Substitutions in a minibinder directed at a PqqD family protein

The target was a PqqD family protein from Bacillota: MKKKNENFLEFVPVRSEKVDWEIKGENVVLIVYRNSFIDKLVRRFFNTPEKMTIDLDEIGSTVWQAIDGKRNIYEISQIVKMKIGKNAEPLLERLITFINILKNNDFIKLLKKKG

The starting binder was: SPDERLKEVFAIIAKEFPGSEKILEEIFDELKKKLPEFSFNSAKIVFREDGNVLLILEFIKKEGGKVVSAKLFWFFINKKEDLKKVLEDIKKLN

All structures were computed models, and every binding outcome was predicted from them rather than measured.

1. The first trial made E58Q+W74N in the starting binder. E58, on strand 2, formed a salt bridge with target R44. W74, on strand 3, lay against target I54, L56, F98, I101 and F107 and paired its backbone with target D55 and D57. Computed binding went down sharply, and no reliable complex emerged. A small polar asparagine probably could not cover that hydrophobic surface, although losing the salt bridge may also have mattered.

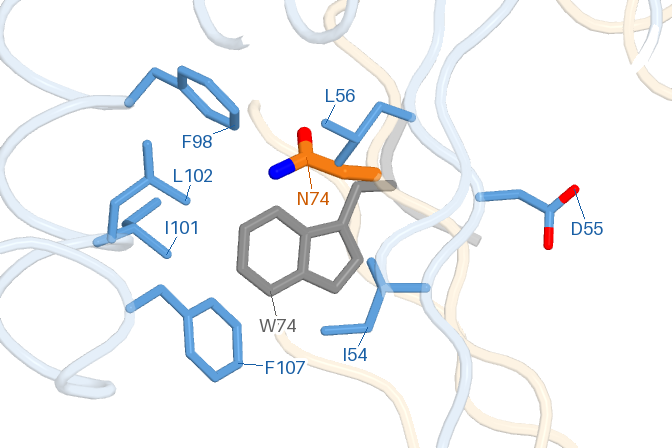
W74N overlaid on the starting pose near target I54, F98 and I101, with the old side chain gray, the new one orange and target residues blue. The close-ups each come from a single predicted structure, whose polar contacts are dashed; only those that persist from model to model count as bonds in the text.

2. In V46T+F76A, binder V46 had only grazed target I101, whereas F76 rested on target D57 and F98 and made backbone hydrogen bonds with target D57 and R94. The pair was predicted to weaken binding greatly, leaving the binder's placement uncertain. Both substitutions removed nonpolar surface, a plausible cause.

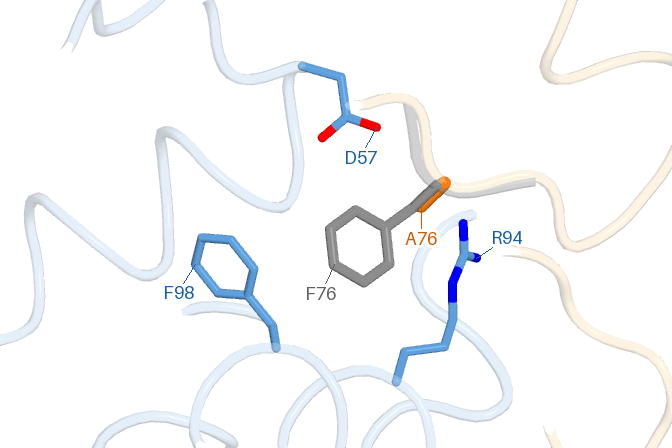
F76A overlaid on the starting pose, with target D57, R94 and F98.

3. F73S+F76H replaced two phenylalanines on binder strand 3, one against target D55 and the other against target D57 and F98. This was predicted to be severely damaging. No dependable pose was found, perhaps because the more polar side chains packed poorly along the paired strands.

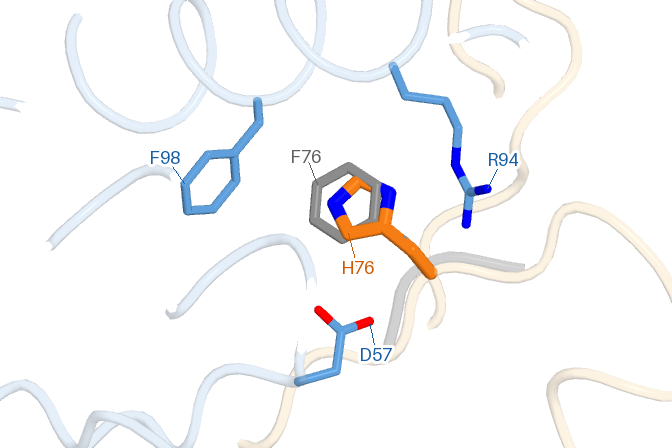
F76H superimposed on the starting pose beside target D57, R94 and F98.

4. D50N+F73L altered a binder loop aspartate near the like-charged target E93, together with the ring touching target D55. Computed binding fell steeply, and the model settled on no clear arrangement. Relieving a repulsion would ordinarily help, so the starting contacts offered little explanation.

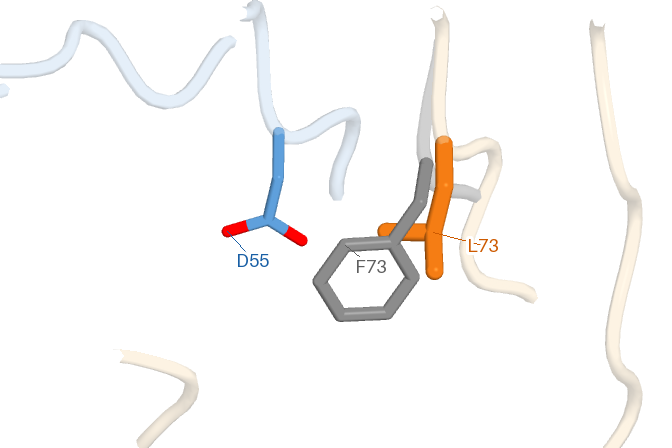
F73L beside target D55.

5. F76Y+L93E added a hydroxyl to the binder ring lying on target D57 and F98, and replaced a leucine that skimmed target D55. The variant was predicted to impair binding severely and could not be placed reliably. A buried hydroxyl or a new negative charge near target D55 could have been responsible.

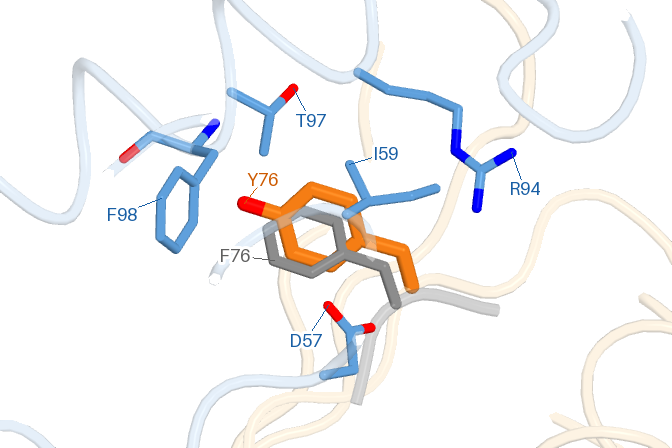
F76Y among target D57, I59, R94 and F98.

6. W74A+N78F changed the binder tryptophan covering the patch around target I54 and F98, and a loop asparagine touching target P90 and R94. Computed binding dropped far below that of the starting design, which remained the current lead. No convincing complex formed, suggesting that a ring in the loop could not replace the one lost from the strand.

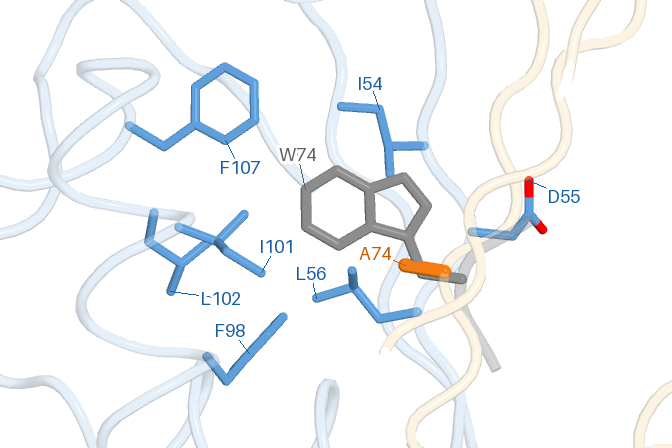
W74A facing target I54, L56, F98, I101 and F107.

7. Before R48F+N52G, binder R48 on strand 1 touched and hydrogen-bonded to target T97, and N52 lay against target R94. The substitutions were predicted to strengthen binding greatly, and the variant became the current lead. F48 contacted target R94 and T97, and binder D50 reached target P90, although binder D82 lost its salt bridge to target R94. Replacing a positive charge with a ring beside that arginine may have helped, and glycine may have eased the adjoining turn; the trial did not separate the two.

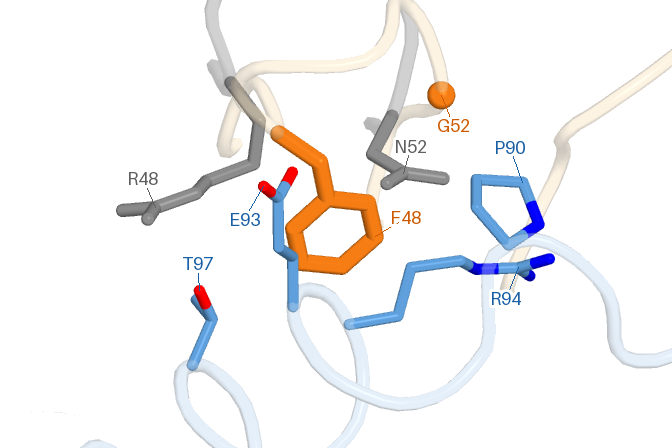
R48F+N52G with target P90, E93, R94 and T97.

8. N41A shortened a residue on binder strand 1 that had no persistent contact with the target. It was predicted to be tolerated, without benefit, and was not kept. Alanine likewise stayed out of the interface, and new contacts elsewhere with target L41 and V42 apparently added little.

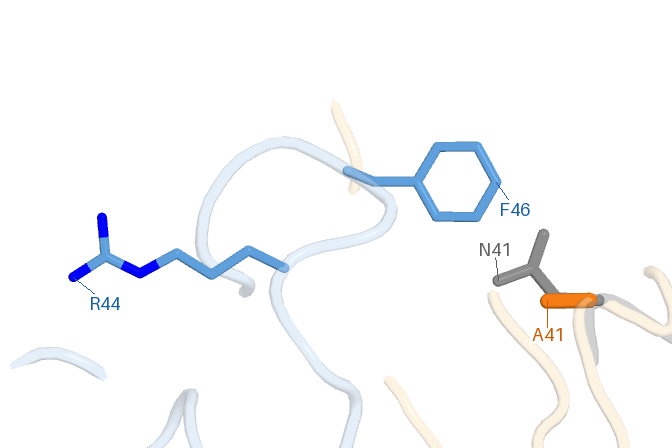
N41A shown with target R44 and F46.

9. F76Y+D89N changed the binder ring now resting on target D57, I59 and F98, and a helix 3 aspartate hydrogen-bonded to target N27. Computed binding went down markedly. Tyrosine kept the ring's contacts, while N89 scarcely reached target N27. As in trial 5, a hydroxyl in nonpolar surroundings was a possible cause, but neither trial isolated it.

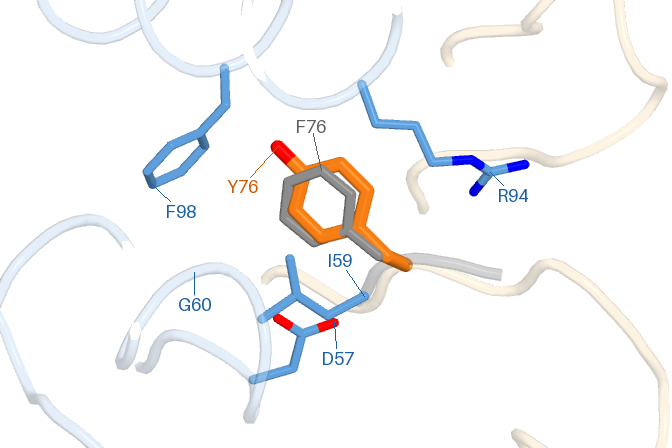
F76Y near target D57, I59, G60 and F98.

10. L72Q replaced a leucine on binder strand 3 that touched target M52 and I54 and paired its backbone with target T53 and D55. It was predicted to improve binding and joined the current lead. Glutamine preserved those contacts, while new hydrogen bonds linked binder G51, V67 and N78 to target R94, N47 and N87, respectively. The gain may therefore have come from a shift in seating. Binder D89 lost its bond to target N27, suggesting that this bond was dispensable.

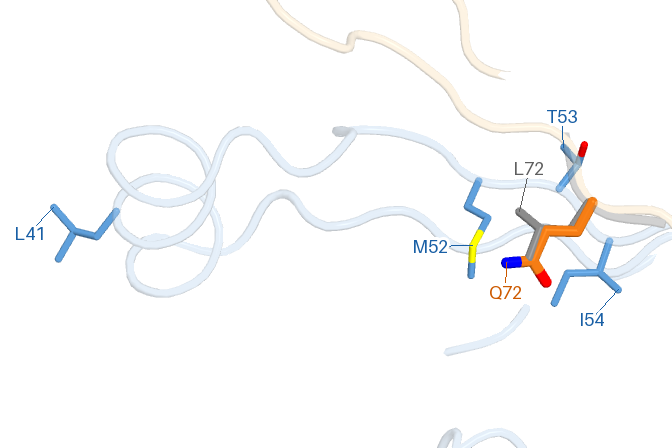
L72Q alongside target L41, M52, T53 and I54.

11. S69E+F73L involved binder strand 3 residues lying against target K51 and D55, respectively. Computed binding went up, and both were carried forward. Each kept its partner, while binder F48 and E49 engaged target E93 and binder I56 met target I101. Glutamate may have complemented the lysine's charge, though no salbinding bridge appeared. Since trial 4 also contained F73L, its effect seemed to depend on the accompanying sequence or to be outweighed by it.

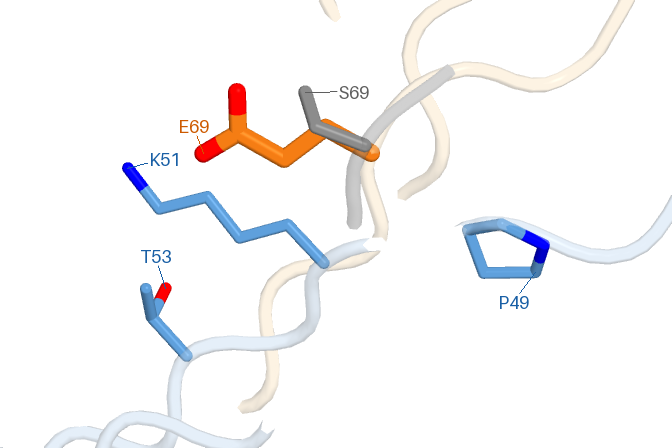
S69E near target P49, K51 and T53.

12. In D50S+V67I, binder D50 had touched target P90 close to the negative target E93, and V67 had contacted target N47 and P49. Predicted binding was essentially unchanged, so the current lead stood. Serine hydrogen-bonded to target E93 and R94, and isoleucine retained valine's contacts. The new bonds may only have repaid the cost of displacing water.

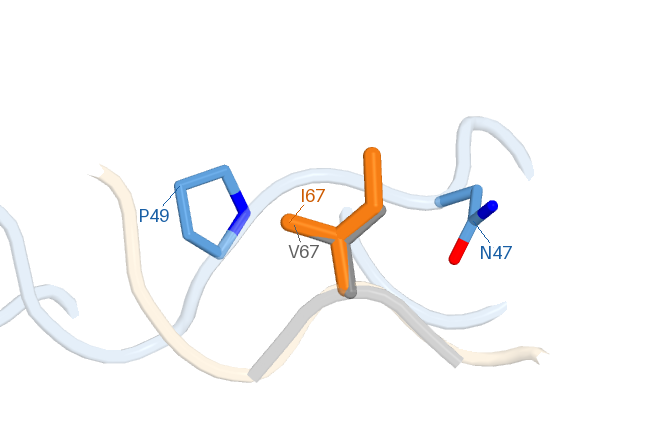
V67I beside target N47 and P49.

13. G51K+L93F enlarged a binder glycine that made a backbone hydrogen bond with target R94, and the leucine at the fringe of target D55. The pair was predicted to be tolerated but no better, and was set aside. Lysine kept the bond, which presumably needed no particular side chain, and F93 settled against target D55 to little effect.

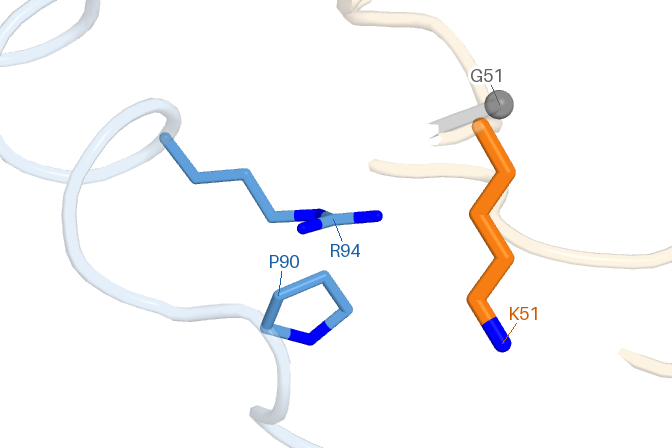
G51K with target P90 and R94.

14. D50I+F76L replaced the binder aspartate on target P90 and the phenylalanine now contacting target I59, R94 and F98. The combination was predicted to weaken binding. I50 still touched the proline, but L76 lost target R94 and F98, retaining target I59 and its backbone bond to target D57. Leucine's shorter reach was the likelier cause, although I50 could not be excluded.

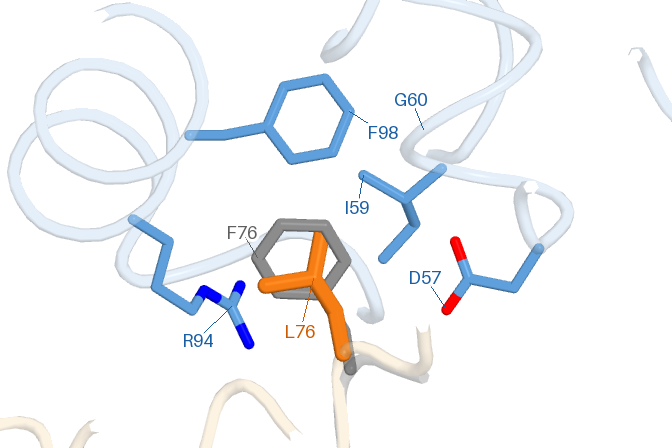
F76L among target D57, I59, R94 and F98.

15. K66Y exchanged a lysine on binder strand 3 that only brushed target N47. Computed binding held level, and the current lead was retained. Tyrosine made equally marginal contact, as might be expected at the edge of the interface.

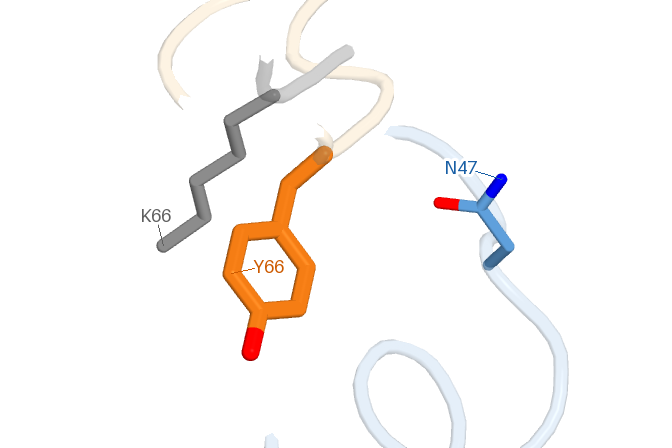
K66Y next to target N47.

16. Q72V+K85Y altered the binder glutamine on target M52 and I54, and a helix 3 lysine with no lasting target contact. This was predicted to be damaging. Valine maintained the local packing and backbone pairing, and Y85 remained unengaged. Despite new hydrogen bonds elsewhere, binder I56, V67 and W74 lost packing against target I101, N47 and L102, respectively. Either substitution might have loosened the overall fit.

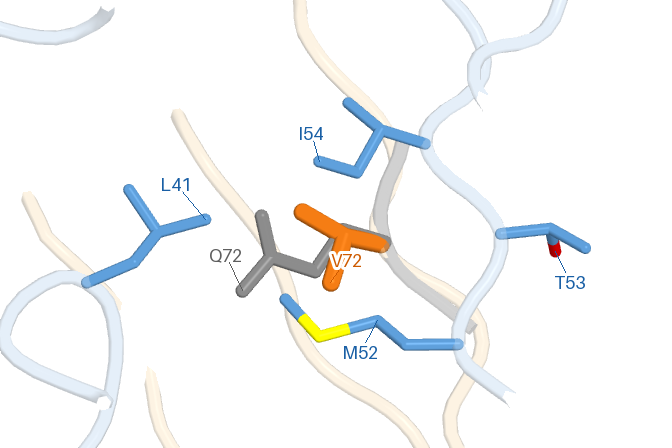
Q72V alongside target M52, T53 and I54.

17. F48I replaced the binder ring spanning target E93, R94 and T97. Computed binding hardly moved, and phenylalanine was kept. Isoleucine reached the same residues, suggesting that nonpolar bulk mattered more here than aromaticity.

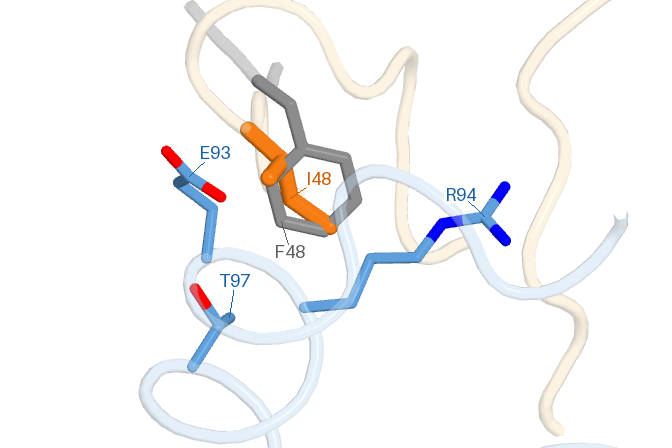
F48I against target E93, R94 and T97.

18. N94D placed an acidic side chain at the binder's C terminus, where asparagine had lightly touched target K24. It was predicted to be neutral for binding and was not adopted. Aspartate formed a salt bridge with that lysine, perhaps offset by lost packing against target N47 and M52.

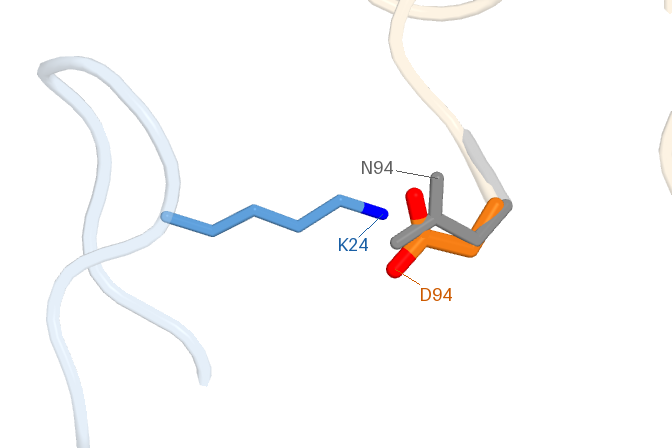
N94D beside target K24.

The best design came from trial 11 and carried R48F+N52G+S69E+L72Q+F73L. It was predicted to bind far better than the starting design, with a confidently modeled interface.

Its sequence was: SPDERLKEVFAIIAKEFPGSEKILEEIFDELKKKLPEFSFNSAKIVFFEDGGVLLILEFIKKEGGKVVEAKQLWFFINKKEDLKKVLEDIKKLN

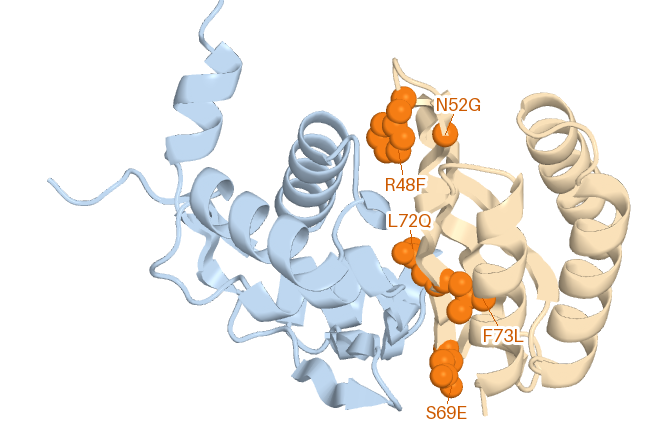
The whole final complex, with the target pale blue, the binder pale orange and side chains that differ from the start as orange spheres.

Overall, the predictions favored a binder strand whose backbone, at positions 70, 72 and 74, paired with target K51, T53, D55 and D57. Large rings accompanied this pairing: binder W74 covered target I54, L56, F98, I101 and L102, while F76 met target I59, R94 and F98. Every variant that replaced either ring lost computed binding, although each also carried another substitution. Smaller or more polar residues there appeared best avoided.

The predictions also favored a bulky nonpolar residue at binder position 48, against the target helix at E93, R94 and T97, in combination with G52. Glutamine was preferred to leucine at binder position 72, and E69 near target K51 was favored together with L73. Extra hydrogen bonds, rings or salt bridges at peripheral binder positions 50, 66, 93 and 94 brought no predicted advantage.